# Substitutions at a nanobody interface with SufU

The starting design is a 120-residue nanobody (VHH) modelled against the zinc-dependent sulfurtransferase SufU. Every structure and binding outcome described here is computed rather than measured.

Target sequence: MDDLYRELILDHYQHPHHHGEIPEADITYEDSNPLCGDKIRFDIKVKNGIVEDVRFNGKGCAISQASASMLSDELVGKSLDEIKKLDKQFILDMLGIPLGPTRIKCALLPLKVVKAGAYGITTWPDEEDED

Starting nanobody sequence: QVQLQESGGGLVQPGGSLRLSCAASGSTSLPNIMGWYRQDPGKGRELVALINIVGSTFYAGSVKGRFTISRDNAKNTVYLEMSSLKPEDTAVYYCNAVFYYSEDEKDEFWGQGTQVTVSS

In silico complex, binder last:
Amino acid sequence: MDDLYRELILDHYQHPHHHGEIPEADITYEDSNPLCGDKIRFDIKVKNGIVEDVRFNGKGCAISQASASMLSDELVGKSLDEIKKLDKQFILDMLGIPLGPTRIKCALLPLKVVKAGAYGITTWPDEEDED
Amino acid sequence: QVQLQESGGGLVQPGGSLRLSCAASGSTSLPNIMGWYRQDPGKGRELVALINIVGSTFYAGSVKGRFTISRDNAKNTVYLEMSSLKPEDTAVYYCNAVFYYSEDEKDEFWGQGTQVTVSS
């Protein structure tokens, strides 16, 4: 009951960072997780190859919404090349907990949206590390 | 075994600043979450701030805007920069580290505590 990772998740779920839209964003992309019906959209403004502003919106479980909120904080100030290198382990480290197969897609959906919007990479991030 | 070593406590005047440090040793992996708690005599410990591996943070409302938690993963060390200190911030401050193995399985470690006293 005293799990600290839940404090981070609940805070971001109840008080999301960067929630909203950017009307003339440089990158806009939306995708969904068909297993649970979560839907996430990202709007990203880029200046000189560096993320200047990020907004997200959508519907979903606490994990997908918190993941989108936390990822938005991490994206600001990164180059597009740095974003391409973000992976499943980054998301798990960001959430602060290992997740099983039931919840991992909820956690990864925001990263999937960002990579698809930025680079056209439409595979799930956990499929990128196939042995 | 994981050990946490705090430093940086002391006596300061109201409005002053302190920087607490906590170095973790005895593990080959990084704690998923590190944080600071504080405790007044006769009361329970309260969460002050926490930070995960990538730098996401949470702050108690009473310290938000005045305290900053940060983390140096190369040194396995967490810091608490405290500014605009008030007499109400007087407490023993404890470093905490949590390793999660699953949603339901964890190991949790505590430092010995460092005293912060804010008094004129």
């Amino acid at each position: 009951m005293d799990d600290l990772y839940r404090e981070l998740i609940l805070d971001h779920y109840q008080h999301p960072h960067h929630h909203g839209e950017i009307p003339e964003a440089d990158i806009t992309y939306e995708d969904s997780n068909p297993l649970c019906g979560d839907k996430i959209r990202f709007d990203i403004k880029v200046k000189n190859g560096i993320v200047e502003d990020v907004r997200f919106n959508g519907k979903g479980c606490a994990i997908s919404q918190a993941s989108a909120s936390m990822l938005s904080d991490e994206l600001v100030g990164k180059s597009l090349d740095e974003i391409k290198k973000l992976d499943k382990q980054f998301i798990l480290d960001m959430l602060g907990i290992p997740l099983g197969p039931t919840r991992i897609k909820c956690a990864l959906l925001p990263l999937k949206v960002v990579k698809a919007g930025a680079y056209g990479i439409t595979t799930w991030p956990d499929e990128e590390d196939e042995d | 075994q994981v050990q946490l070593q705090e430093s940086g406590g002391g006596l300061v005047q109201p409005g002053g600043s302190l920087r607490l440090s906590c170095a973790a040793s005895g593990s080959t992996s990084l704690p998923n979450i590190m944080g600071w708690y504080r405790q007044d005599p006769g009361k329970g410990r309260e969460l002050v701030a926490l930070i995960n591996i990538v730098g996401s943070t949470f702050y108690a409302g009473s310290v938000k805007g005045r305290f900053t938690i940060s983390r140096d993963n190369a040194k396995n060390t967490v810091y608490l920069e405290m500014s605009s200190l008030k007499p109400e911030d007087t407490a023993v401050y404890y470093c905490n580290a949590v390793f999660y193995y699953s949603e339901d399985e964890k190991d949790e470690f505590w430092g010995q505590g460092t005293q912060v006293t804010v008094s004129s």

Residues are numbered sequentially along each chain, not by an antibody scheme. The nanobody sits across two stretches of SufU. At the target's N-terminal helix, binder residues I33 (CDR1), Y37 (framework) and L50 (CDR2) gather around target L4, while binder F58 rests on target D11. Along the second stretch, binder N32, N52, I53 and V54 cover target D93, M94 and G96. CDR3 spans both regions through Y100 and forms salt bridges from E103 to target R103 and from K106 to target D3.

Each trial modifies the best design so far, called the parent, and is compared with it.

## CDR2 and the charged contacts of CDR3

Grafting V54F onto the starting design greatly loosens its predicted grip on the target. In the parent, this CDR2 valine lies against target E74, F90, D93 and M94. The variant cannot be placed reliably, so its contacts are unknown. A plausible reading is that a site suited to a compact, branched side chain has no room for a phenyl ring. V54 is retained.

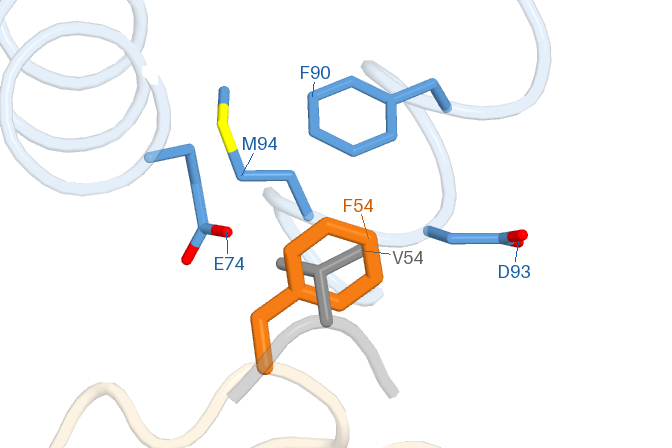
V54F beside target E74, F90, D93 and M94, with the old side chain in gray, the new one in orange and target residues in blue. Dashes in these pictures mark polar contacts in a single prediction; some don't hold up in repeat predictions, and the text doesn't count them.

The CDR3 pair S102K and E103L appears highly detrimental to predicted binding. Binder S102 only grazes target I97 and P98, whereas E103 lies along I97, L99 and R103 and pairs with the arginine's charge. Leucine cannot form that salt bridge, and lysine brings a positive charge nearby. The variant has no dependable pose, the two effects cannot be separated, and both substitutions are dropped.

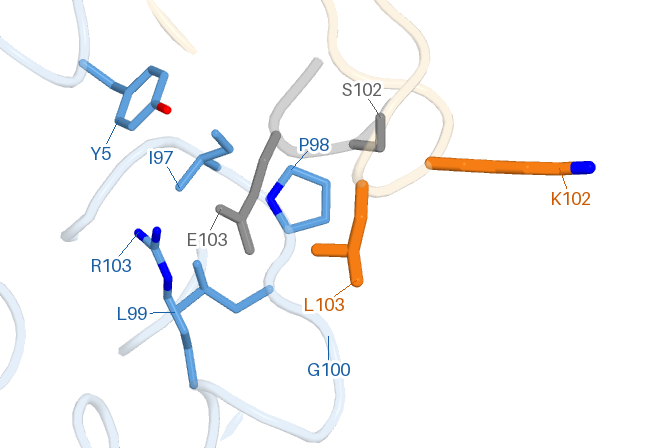
S102K and E103L, laid onto the parent's pose, near target I97, P98, L99 and R103.

By the model's reckoning, the K106L variant is a far weaker binder than the parent. The CDR3 lysine forms a salt bridge with target D3, in the acidic N-terminal segment. No reliable complex emerges for the variant, but an uncharged leucine would presumably leave that aspartate without its partner. K106 stays.

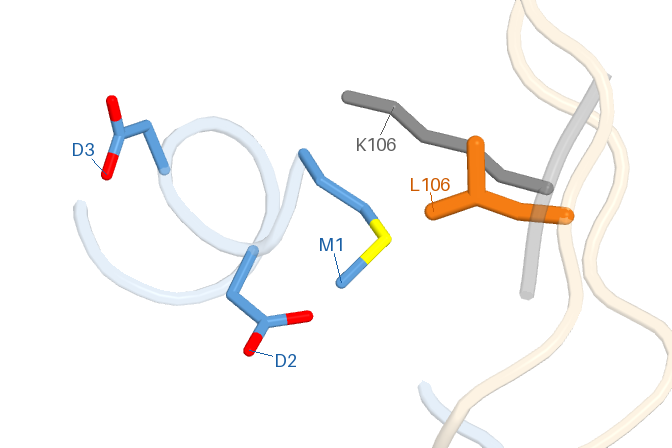
K106L beside target M1, D2 and D3.

Introducing N52F into CDR2 sharply weakens the computed hold on SufU. The asparagine contacts target L8 and M94 and hydrogen-bonds to the M94 backbone. The variant's placement is uncertain, but phenylalanine has no side-chain group to make that bond and may crowd the target's main chain. The parent is unchanged.

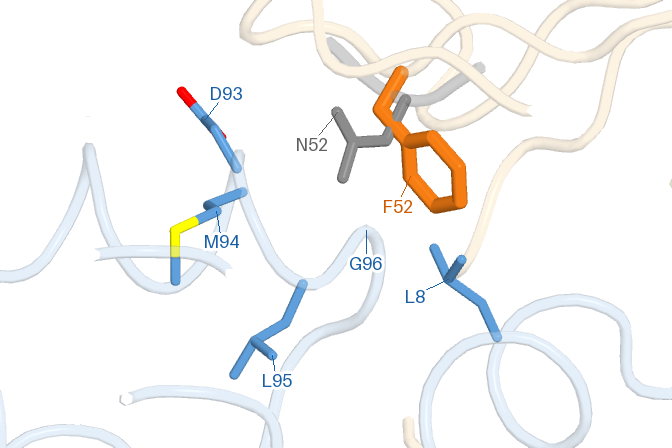
N52F beside target L8, D93, M94 and G96.

## Along the target's N-terminal helix

Y100H appears strongly detrimental to modelled binding. This CDR3 tyrosine hydrogen-bonds to the backbone of target L4 and lies against Y5 and I97, linking the two stretches of the site. The shorter histidine may be unable to do the same, although there is no trustworthy pose to confirm this. Y100 is kept.

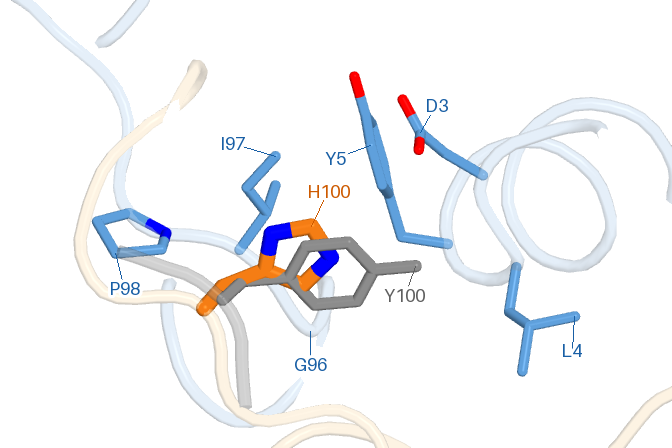
Y100H among target D3, L4, Y5 and I97.

The model rates the I33F variant a stronger binder than the parent. Isoleucine at this CDR1 position reaches target L4 and Y5, and phenylalanine keeps both while extending to L8 and G96. The ring probably fills the largely nonpolar space between the helix and the opposing loop more completely. Elsewhere, binder N32 gains a hydrogen bond to the target G96 backbone and Y100 gains one to target D3, while E103 loses contact with target I97. I33F is carried forward.

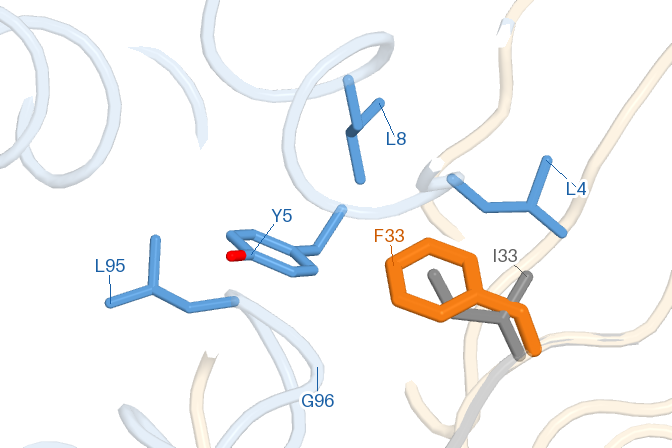
I33F among target L4, Y5, L8 and G96.

Adding S56F to this new parent improves its predicted grip. The CDR2 serine touches only target L8, whereas phenylalanine also reaches H12, M70, D73, E74 and M94. Leucine and methionine make good partners for an aromatic ring, so the gain likely comes from covering nonpolar surface that serine leaves open. Binder I53 loses its contact with target D93. S56F joins I33F in the parent.

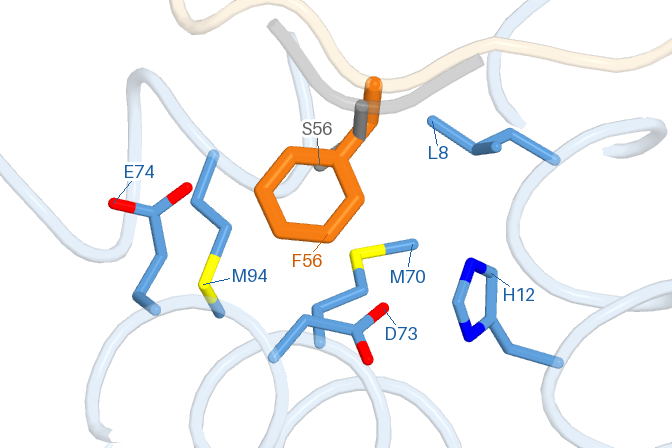
S56F among target L8, H12, M70, D73, E74 and M94.

F58H appears inconsequential for predicted binding. The CDR2 phenylalanine rests on target D11, and histidine keeps that contact while adding a hydrogen bond to it. The new bond may only repay the cost of taking polar groups out of water. With no clear gain, F58 remains.

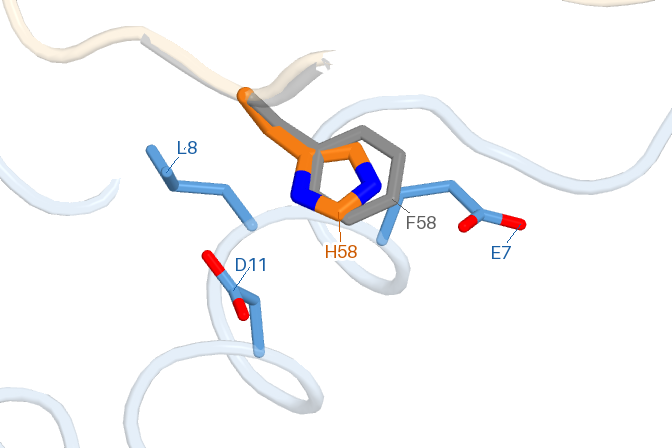
F58H beside target E7, L8 and D11.

A variant carrying both L50F and N52T in CDR2 is computed to bind more strongly than the parent. F50 keeps the leucine's contacts with target L4 and L8 and adds E7. T52 gives up the hydrogen bond to the target M94 backbone and only brushes L8, D93 and M94. Binder I53 regains target D93, while F56 withdraws from target L8, H12 and D73. Broader coverage of the helix may outweigh the lost bond, but neither substitution can be credited alone. Both are carried forward.

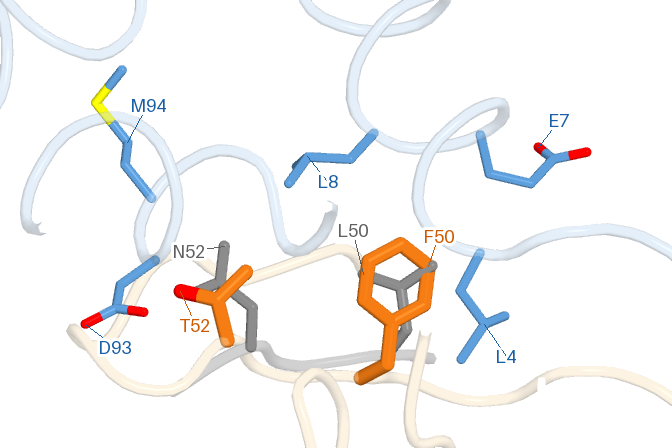
L50F and N52T beside target L4, E7, L8, D93 and M94.

## CDR1 and CDR3 near the target's G96 loop

Placing F33T on the parent greatly loosens its modelled grip. The phenylalanine spans target L4, Y5, L8 and G96, while threonine scarcely reaches L4 and G96. Binder Y100 and E103 also lose their hydrogen bonds to target L4 and Y5, respectively. Binder T52 picks up a bond to the target M94 backbone, but this apparently cannot make up for removing a large nonpolar group from the center of the interface. F33 stays.

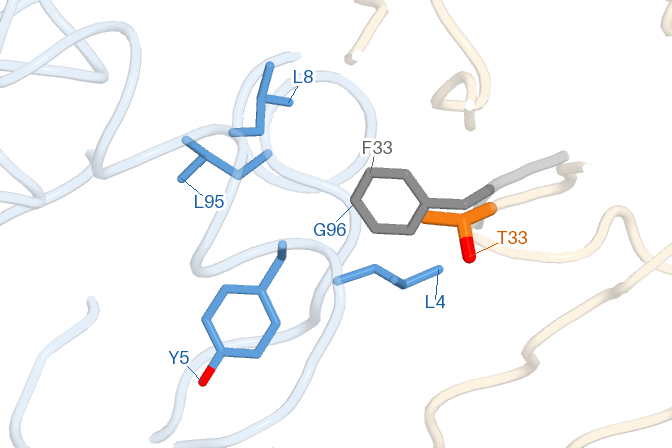
F33T among target L4, Y5, L8 and G96.

Together, N32F in CDR1 and S102Y in CDR3 appear very harmful to predicted binding. Binder N32 lies on target G96 and hydrogen-bonds to its backbone, while S102 makes only marginal contact with target P98. The variant has no reliable placement. Loss of the hydrogen bond or added bulk at either position could be responsible, and neither substitution is kept.

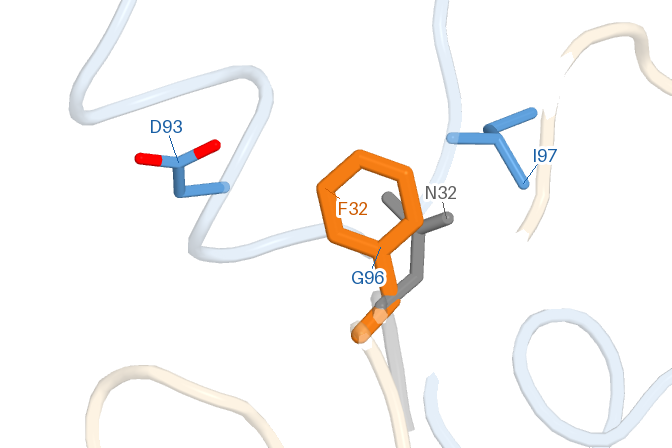
N32F beside target D93, G96 and I97.

By the model's estimate, the variant with N96A and Y100E in CDR3 binds about as well as the parent. E100 keeps the contact with target I97 but loses the tyrosine's packing on D3 and Y5 and its hydrogen bonds to D3 and L4. The backbone bond from binder E103 to target Y5 also disappears. Binder position 96, however, trades a faint contact with target L4 for packing on M1, and framework Y37 now touches target M1 and hydrogen-bonds to D2. These gains may offset the losses, so the result does not show that Y100E is harmless alone. The parent is retained.

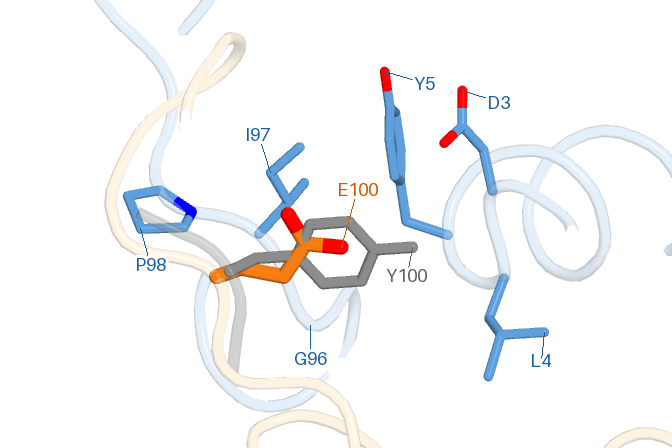
Y100E among target D3, L4, Y5 and I97.

## CDR1 and CDR2 around target L8 and M94

Grafting F50M onto the parent leaves its predicted grip essentially unchanged. Methionine contacts the same target residues as phenylalanine, namely L4, E7 and L8. This suggests that the position needs nonpolar reach along the helix more than it needs a ring. F50 is kept.

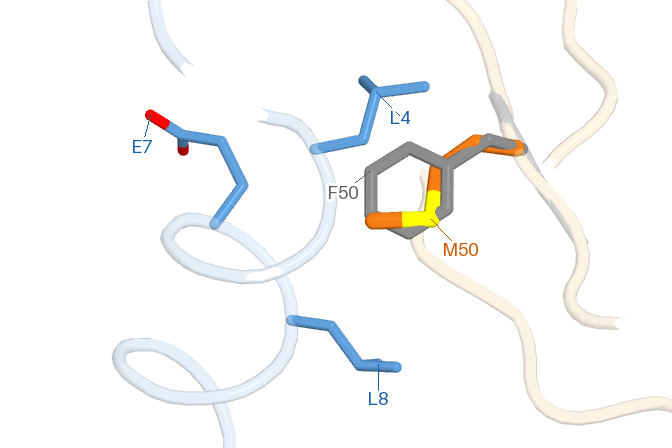
F50M beside target L4, E7 and L8.

The combination of F33W and F56G appears severely detrimental to computed binding. Tryptophan preserves the contacts with target L4, Y5, L8 and G96 and adds a hydrogen bond to the G96 backbone. Glycine gives up the packing on target M70 and M94, leaving only slight contact with L8 and M94. Binder T52 gains bonds to the target backbone, but F50 loses target E7, and Y100 and E103 lose their bonds to target L4 and Y5. Removing the ring at position 56 is a likely cost, given the result for S56F, though the larger tryptophan may also displace its neighbors. Neither is adopted.

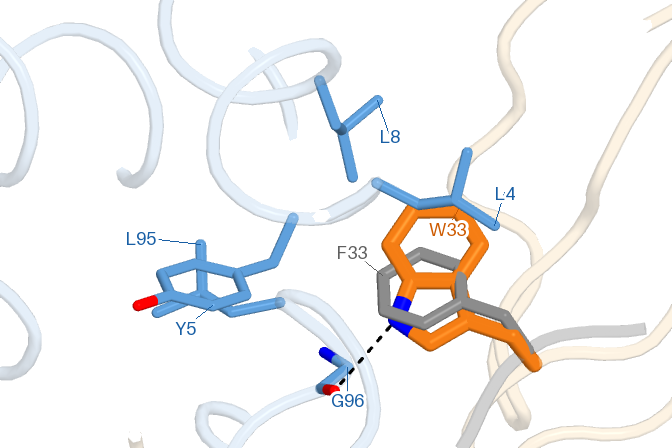
F33W among target L4, Y5, L8 and G96.

The model judges the variant with F33V and I53L a much weaker binder than the parent. V33 touches target G96 but no longer reaches L4, Y5 or L8, while L53 rests on target D93 just as isoleucine does. Binder T52 gains a bond to the target M94 backbone, but N32 loses its packing on target G96 and Y100 disengages from target D3. The smaller side chain at position 33 is the likelier cause, in line with F33T, although this trial does not isolate it. Both substitutions are dropped.

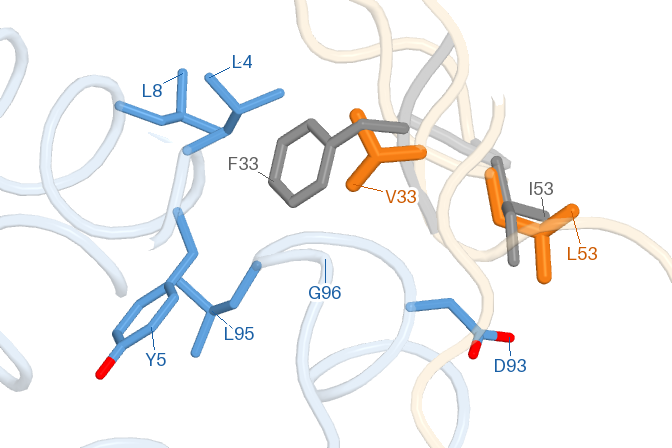
F33V and I53L with target L4, Y5, L8, D93 and G96.

Introducing T52I greatly weakens the predicted hold on the target. Threonine sits lightly against target L8, D93 and M94, whereas isoleucine packs against L8. Binder F56 gains contacts with target H12, D73 and E74, while I53 loses target D93 and V54 loses target F90. These exchanges do not readily explain so large a drop. Taken with N52F, they suggest that a larger, wholly nonpolar side chain is poorly suited beside the target backbone here. T52 is retained.

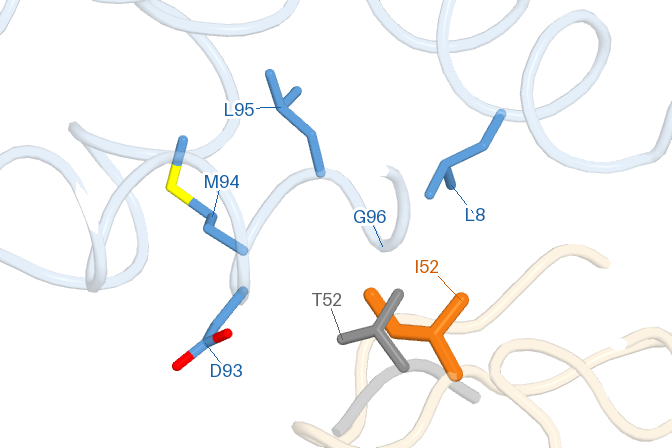
T52I beside target L8, D93, M94 and G96.

## The complete interface

The best design carries I33F, L50F, N52T and S56F. It is predicted to bind far better than the starting design, and its interface is modelled with confidence.

Final nanobody sequence: QVQLQESGGGLVQPGGSLRLSCAASGSTSLPNFMGWYRQDPGKGRELVAFITIVGFTFYAGSVKGRFTISRDNAKNTVYLEMSSLKPEDTAVYYCNAVFYYSEDEKDEFWGQGTQVTVSS

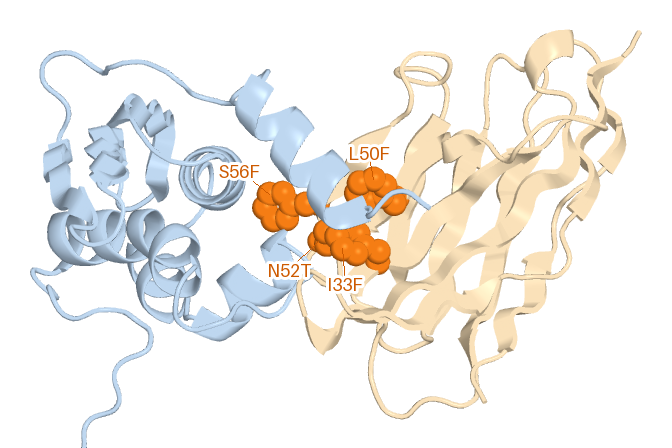
The whole final complex, with SufU in pale blue, the nanobody in pale orange and the side chains that differ from the start as orange spheres.

The predictions favor a binder that covers the nonpolar surface formed by target L4, Y5, L8, M70 and M94. Phenylalanine at binder position 33 bridges the N-terminal helix and the G96 loop, and another at position 56 covers the two methionines. Position 50 accepts phenylalanine or methionine along the helix, and position 58 accepts phenylalanine or histidine beside target D11. Bulk is not favored everywhere: position 54 does better with valine than with phenylalanine, and position 52 with a small polar residue such as threonine or asparagine.

Around this core, the favored design keeps hydrogen bonds from binder N32 to target G96 and from Y100 to target D3 and L4. It also matches charges, pairing binder E103, D104 and K106 with target R103, R6 and D3, respectively, although only K106 is tested alone. The predictions argue against shrinking the side chains at 33 or 56, placing large nonpolar groups at 52 or 54, exchanging Y100 for histidine, and replacing a salt-bridging residue with leucine.